Q: The target is methylthioribose kinase from Bacillaceae, possibly one domain of it: MIQRFILLGEGYTDLYELFEIARTNQRRLLRLVQLDTVISGQKKSSLVVILQPAEPGKLMPLYLSLEGVYPPEEKETERYQLFEQLSHELDAPIHRLEVKPSADFNELELYFQYVIGVLRLNRFIPPLQ

The starting antibody Fv is: VH: QVQLQESGPGLVKPSETLSLTCTVSGFSVSDDFWHWVRQAPGKGLEWLGVISPSGSTRYNTPFTSRLTISVDTSKNQFSLKLSSVTAADTAVYYCARSDNGGFDHWGQGTLVTVSS VL: EIVLTQSPDFQSVTPKEKVTITCRASQSVSSRLHWYQQKPDQSPKLLIKHASTLESGIPSRFSGSGSGTDFTLTINSLEAEDAATYYCQQGYSTLRTFGQGTKLEIK

The two are predicted to dock like this:
Amino acid sequence: MIQRFILLGEGYTDLYELFEIARTNQRRLLRLVQLDTVISGQKKSSLVVILQPAEPGKLMPLYLSLEGVYPPEEKETERYQLFEQLSHELDAPIHRLEVKPSADFNELELYFQYVIGVLRLNRFIPPLQ
Amino acid sequence: QVQLQESGPGLVKPSETLSLTCTVSGFSVSDDFWHWVRQAPGKGLEWLGVISPSGSTRYNTPFTSRLTISVDTSKNQFSLKLSSVTAADTAVYYCARSDNGGFDHWGQGTLVTVSS
Amino acid sequence: EIVLTQSPDFQSVTPKEKVTITCRASQSVSSRLHWYQQKPDQSPKLLIKHASTLESGIPSRFSGSGSGTDFTLTINSLEAEDAATYYCQQGYSTLRTFGQGTKLEIK
């Protein structure tokens, strides 16, 4: 199921590719999001980069990494320090939410629809038109 | 309508601590990146440091031992403390907000003179 | 530390003329270069973000270009109100830096 005006990504396994998407698209960067959850039995966070549409009427890109990082209250890691450095570099706040684990969903597409719904409910993306 | 206003003493004695506060209205201080920038009389702009929404800081290299930037979320303010001042610290001090690249909102600036 | 060098330091110009100010970075800053205008006794005002993006409310006579190490601010038809000091600022490093400034005066 496709959300209107949002390009649903399949997620990225490489966190550094996600960061480079944010860097190369800073002009269109809407939001950096940290989804606090459980990944493989561990308290971790999935990271999201949300961009404005490339042009009026185009879809809003949403890039999600399911690989995850430890949040700072769980463990200090170089990966999270790189995310925080990215936030400082781009003048882009990290917005945090708690979400259900992706393992609770039978299909990855259903999880993405759930995540989009949570982002919209919290006003991190605009409402449906 | 984001508005920033600096406040604090205009005169500080050498070796003492310069302390300024920026009051933010129209936005929550916990939502953005907040900077201090200064300008000595007749000189250019000098970036001092920043505090993030999470409370992490970055300070310009010459100031790492003397500068502290902090936030008071209950008053919607952020603050500057610069210790061990000399006449070279005489400047107009600005608070500023950054969003996605540039400093898009600035306070009016406050002159701080370091003199006996 | 990323050093930004502006050119010229000072320029006296006639209204209606085209003015060009350059900013050179000591290393690549990609497109993360911003321009500010500061009139006497006023706070700086953001003109251009990301080398070329004009801020809302800024007259279209202002434009910016460049990438990497070499950047240009252009005022296509100078107005008397444009007499000010102009600064570039890099946002590539988490440690921000400003250029030394370029003062424009009107003849």

A: All structures and binding effects here are computed predictions, not measurements.

Q: Numbering each chain sequentially, with H: for heavy, L: for light and target residues unprefixed, H:N100 in CDR-H3 hydrogen-bonds to the backbones of Q26 and D91. Does H:N100K hurt or help binding?

A: It is predicted to help, and becomes the running best. The lysine bonds to the L29 backbone instead, while L:S52 loses its bond to R27. Longer reach and positive charge probably suit this loop's backbone oxygens.

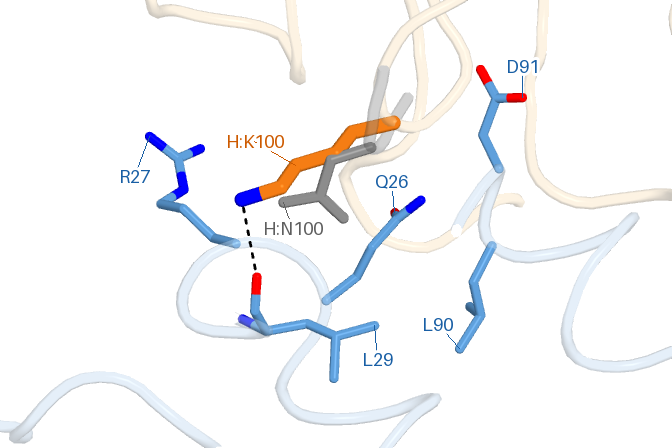
H:N100K near Q26, L29 and D91, with the old side chain gray, the new one orange and target residues blue. The close-ups each come from a single predicted structure, whose polar contacts are dashed; only those that persist from model to model count as bonds in the text.

Q: H:S52 in CDR-H2 rests against H88. Is H:S52T a better, worse or equivalent binder?

A: A far worse one, by prediction. No reliable pose emerges, but the added methyl may crowd H88.

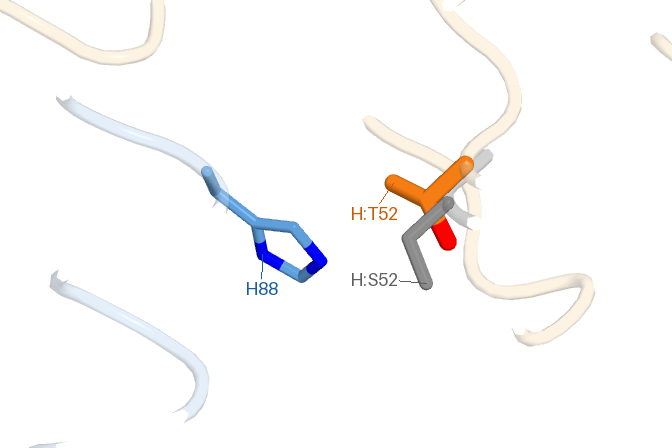
H:S52T beside H88.

Q: L:Y92 in CDR-L3 grazes E89. Does L:Y92F gain binding?

A: No, predicted binding is about the same, so tyrosine stays. Phenylalanine makes no lasting contact, and the hydroxyl seems to matter little.

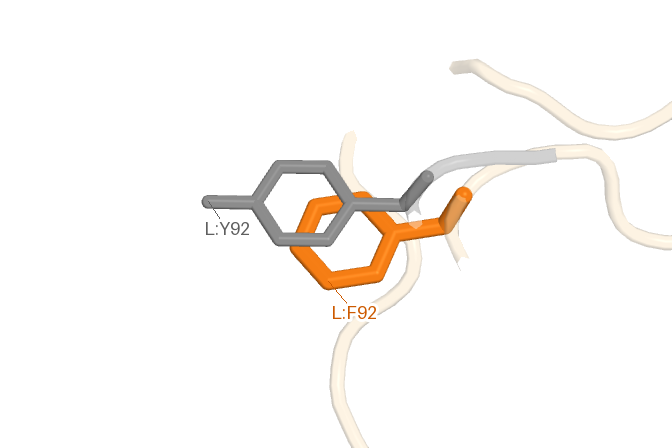
The site of L:Y92F.

Q: H:F33 in CDR-H1 lies across S87, H88, D91, A92 and P93, L:S52 in CDR-L2 brushes R27, and L:R96 in CDR-L3 bonds to the H88 backbone. Does H:F33H+L:S52G+L:R96K hurt or help?

A: It is expected to hurt, and its placement is uncertain. The smaller, polar ring or the lost arginine could be responsible.

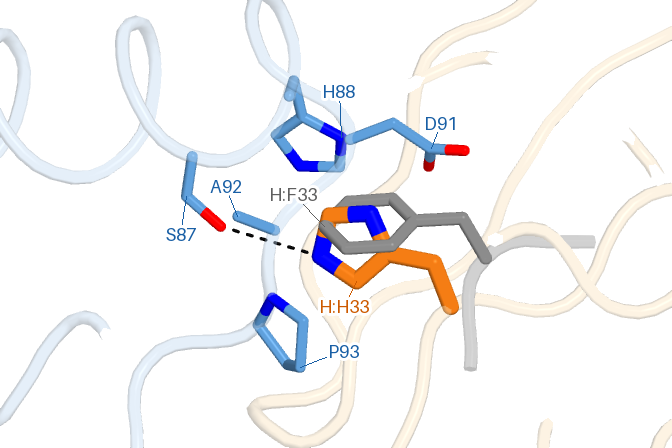
H:F33H against S87, H88, D91, A92 and P93.

Q: H:F33L+H:K100N replaces that ring and the lysine bonded to L29. Better, worse or equivalent?

A: Far worse in the model, with no dependable pose. It undoes the earlier gain, and leucine may also cover the patch less well than a flat ring.

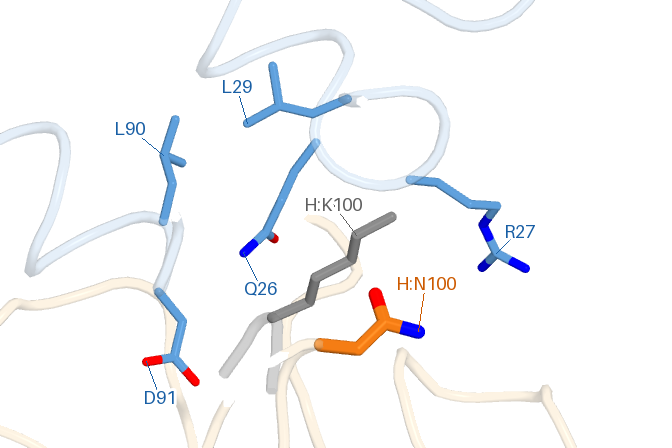
H:K100N overlaid on the earlier pose, near Q26, L29 and D91.

Q: H:F33W+H:R58S changes the same ring and a CDR-H2 arginine lying against H88. Is it a gain-of-binding mutant?

A: No, predicted binding falls sharply, and the contacts are unresolved. Tryptophan may be too bulky, or serine too short to cover H88.

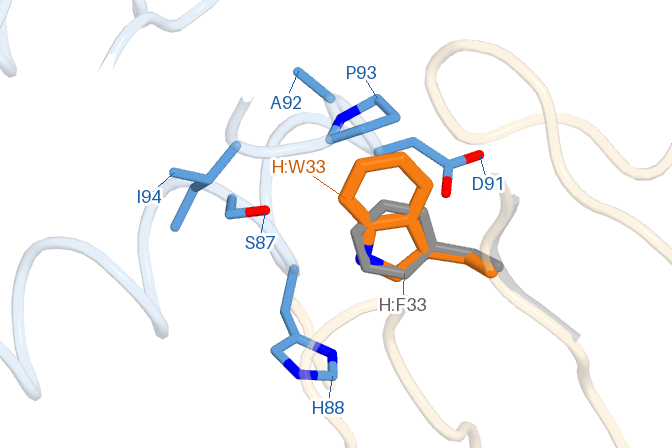
H:F33W overlaid on the earlier pose, near H88, D91 and P93.

Q: H:F33Q+H:R58K+H:K100H alters the ring, that arginine and the L29 contact together. Does it hurt or help?

A: It is predicted to hurt badly. No clear pose forms, and with three contacts changed, no single mutation can be blamed.

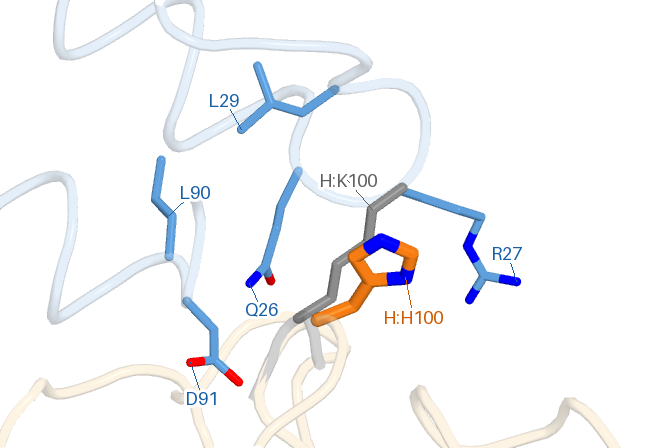
H:K100H overlaid on the earlier pose, near R27, L29 and L90.

Q: H:D99 in CDR-H3 skims D91, and L:T94 in CDR-L3 sits against H88. How does H:D99Q+L:T94S compare?

A: It is a better predicted binder and becomes the running best. Glutamine still only skims D91, while serine meets both H88 and E89. Removing a negative charge near D91 may help, as may the smaller serine's fit.

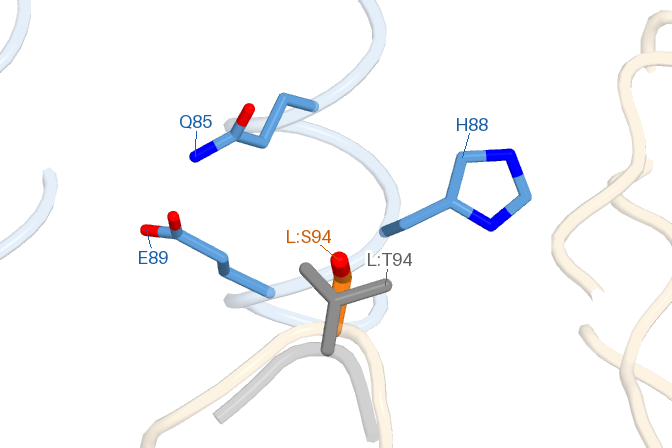
L:T94S beside Q85, H88 and E89.

Q: H:S52 now just brushes H88, as H:Q99 does D91. Does H:S52K+H:Q99Y gain binding?

A: No, the computed loss is large, with no settled pose. Alongside the threonine result, this suggests little room at H:S52, though tyrosine could contribute.

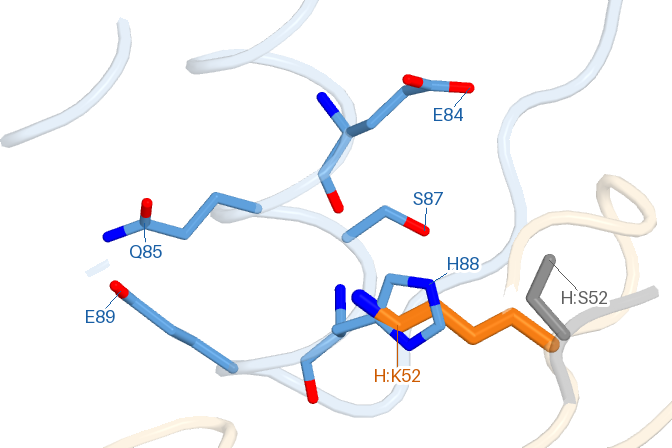
H:S52K overlaid on the earlier pose, near E84, H88 and E89.

Q: H:R58 lies against H88, while L:R96 bonds to the H88 backbone and forms a salt bridge with D91. Does H:R58H+L:R96N hurt or help?

A: It hurts predicted binding greatly. The new contacts are uncertain, but neutral asparagine cannot keep the salt bridge, which is one plausible cause.

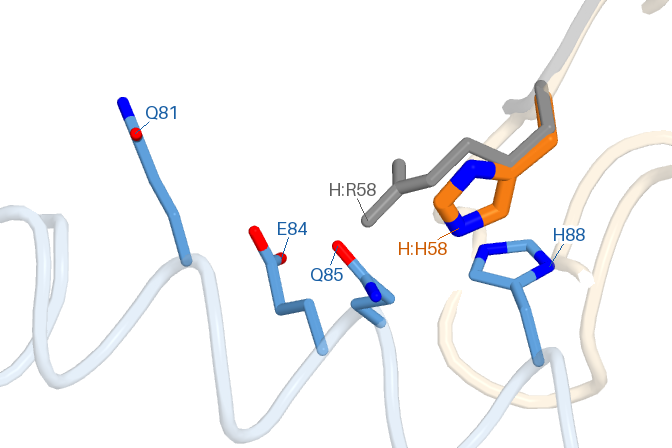
H:R58H overlaid on the earlier pose, near E84, Q85 and H88.

Q: H:W34 in CDR-H1 has no stable target contact, H:S98 in CDR-H3 bonds to D91, and L:R32 in CDR-L1 bonds to Q26 and the R23 backbone. Is H:W34L+H:S98G+L:R32A better, worse or equivalent?

A: Better in the model, making it the running best. Leucine stays off the target, and glycine and alanine give up those bonds. However, H:H35 now bonds to D91, and H:K100 gains bonds to the R27 and L90 backbones while losing a backbone bond to D91. Smaller side chains may let the loops settle differently, though no one mutation can be credited.

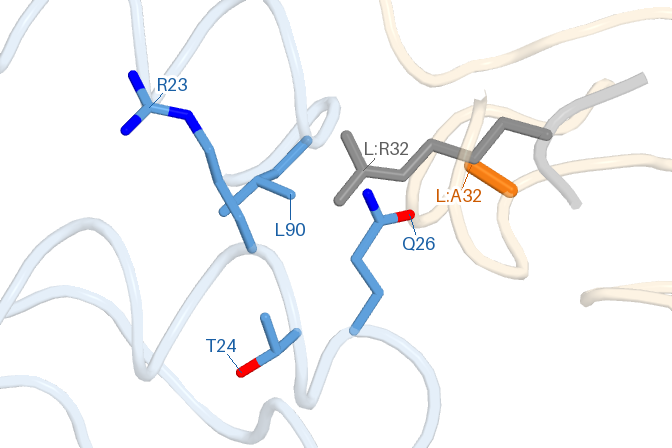
L:R32A near R23, T24 and Q26.

Q: L:H50 in CDR-L2 leans on R27. Does L:H50E gain binding?

A: No, it is predicted to lose a great deal. Glutamate still meets R27 and adds a backbone hydrogen bond, so the contacts do not explain the loss.

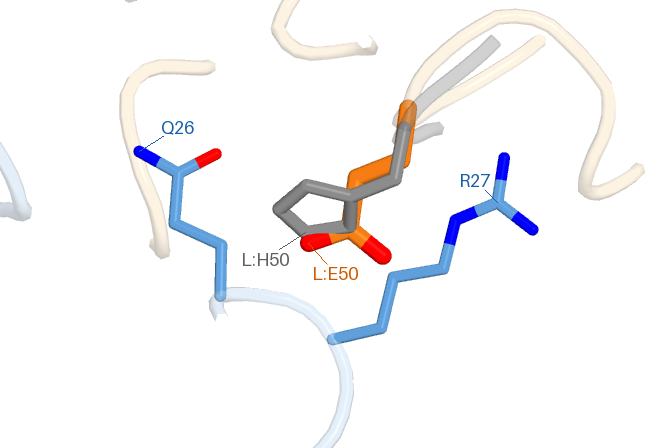
L:H50E beside Q26 and R27.

Q: H:V50Y+L:H50W replaces that histidine and a CDR-H2 valine grazing H88. Does it hurt or help?

A: It hurts severely in the prediction. The pose shifts, with tryptophan on the target's L7 and L108 and tyrosine making no steady contact. H:F33 leaves S87 and H88, and H:H35 loses D91. The original arrangement probably cannot accommodate the added bulk.

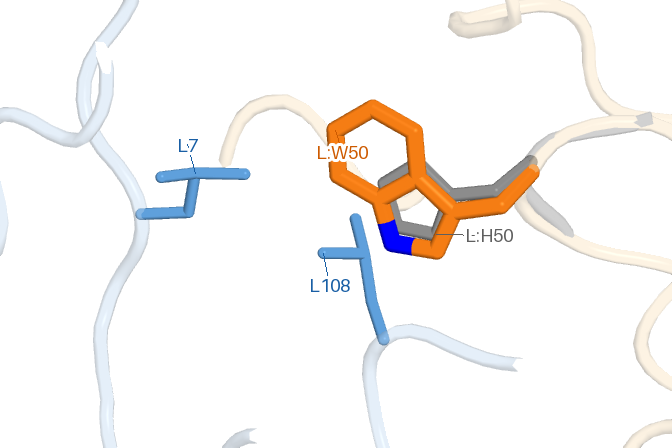
L:H50W near target residues L7 and L108, with the old binder overlaid on the new pose.

Q: H:G55 in CDR-H2 has no lasting contact, H:K100 bonds to the R27, L29 and L90 backbones, and H:G102 in CDR-H3 grazes D91. How does H:G55R+H:K100N+H:G102K rate?

A: As a far worse predicted binder. Asparagine keeps only the L90 bond, and the other two add no contacts. Losing the reach of H:K100 likely contributes.

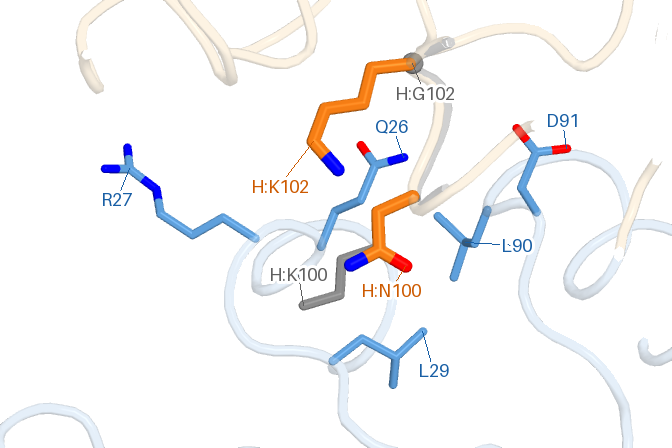
H:K100N+H:G102K near R27, L29, L90 and D91.

Q: H:F33 still covers its patch, H:S56 in CDR-H2 bonds to H88, and H:Q99 brushes L90 and D91. Does H:F33N+H:S56I+H:Q99N gain binding?

A: No, expected binding drops steeply, without a trustworthy pose. Losing the ring or the serine's hydroxyl could loosen the hold on H88.

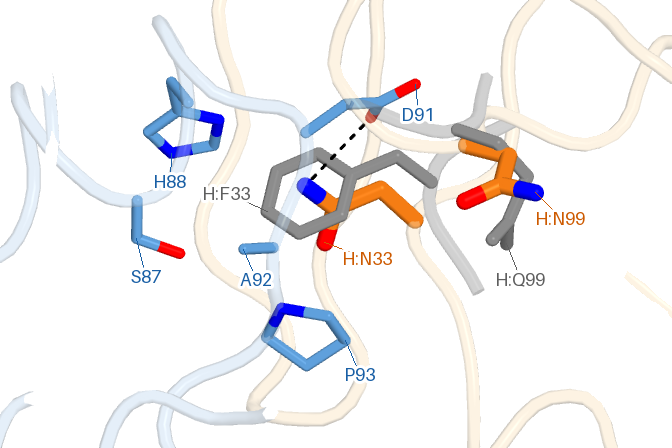
H:F33N+H:Q99N near H88, D91 and P93.

Q: H:T57Y+H:K100L changes a CDR-H2 threonine grazing H88 and the lysine bonded to R27, L29 and L90. Does it hurt or help?

A: It is predicted to hurt greatly. The pose is uncertain, but leucine's side chain cannot donate hydrogen bonds, which may account for part of the loss.

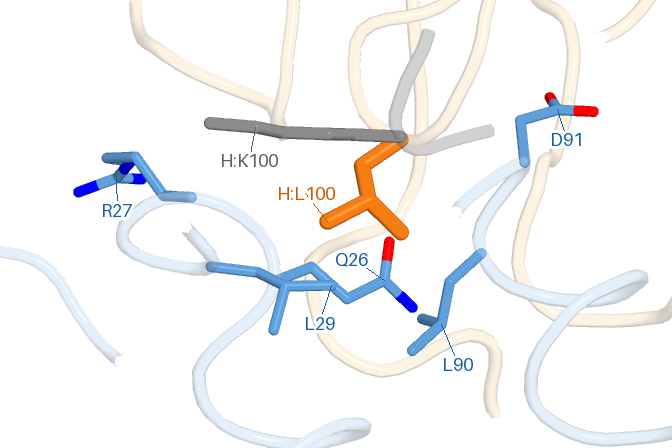
H:K100L overlaid on the earlier pose, near R27, L29 and L90.

Q: Is H:G102K alone, at the glycine grazing D91, better, worse or equivalent?

A: Worse, by prediction. Lysine also only grazes D91, so the contacts offer no explanation. The triple mutant containing it fares worse still, suggesting an added cost from H:K100N or H:G55R.

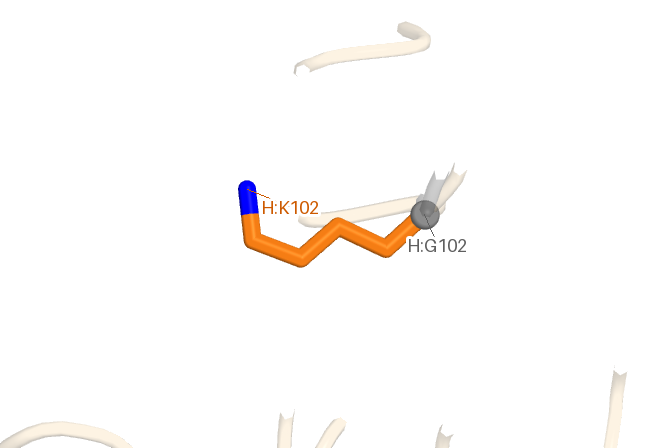
The site of H:G102K.

Q: Which design is best overall?

A: The one carrying H:W34L+H:S98G+H:D99Q+H:N100K+L:R32A+L:T94S. It is predicted to bind far better than the start, with moderate confidence in its interface: VH: QVQLQESGPGLVKPSETLSLTCTVSGFSVSDDFLHWVRQAPGKGLEWLGVISPSGSTRYNTPFTSRLTISVDTSKNQFSLKLSSVTAADTAVYYCARGQKGGFDHWGQGTLVTVSS VL: EIVLTQSPDFQSVTPKEKVTITCRASQSVSSALHWYQQKPDQSPKLLIKHASTLESGIPSRFSGSGSGTDFTLTINSLEAEDAATYYCQQGYSSLRTFGQGTKLEIK

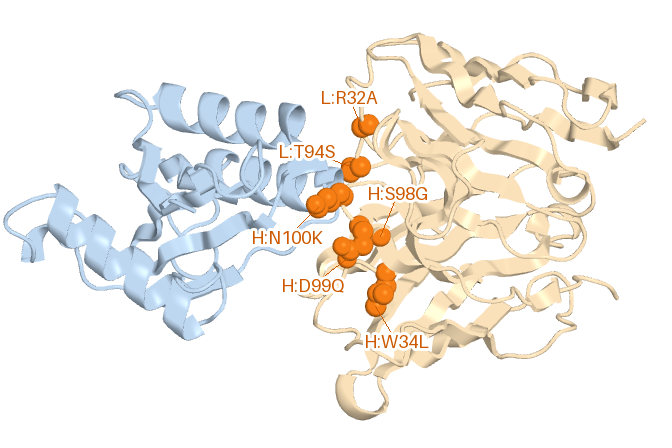
The final complex, with the target pale blue, the binder pale orange and side chains differing from the start as orange spheres.

Q: What does this target want from a binder?

A: The predictions favor a binder that surrounds H88 on the helix and D91 in the following loop. H:F33 lays a flat ring across both, and H:P53 meets P93. H88 takes packing from H:R58 and the small L:S94, plus a hydrogen bond from H:S56. D91 takes a positive charge from L:R96 and hydrogen bonds from H:H35 and the H:G101 backbone. The long donor H:K100 reaches the R27 and L29 backbones, while L:H50 rests on R27. Small residues at H:98 and L:32 and a neutral one at H:99 are favored, though only as parts of combinations.

The predictions disfavor larger residues at H:S52, lysine at H:G102, glutamate at L:H50, and large aromatics at H:V50 and L:H50 together. Every mutant replacing H:F33, H:R58, H:K100 or L:R96 also loses predicted binding, always alongside other mutations, so these four are best kept.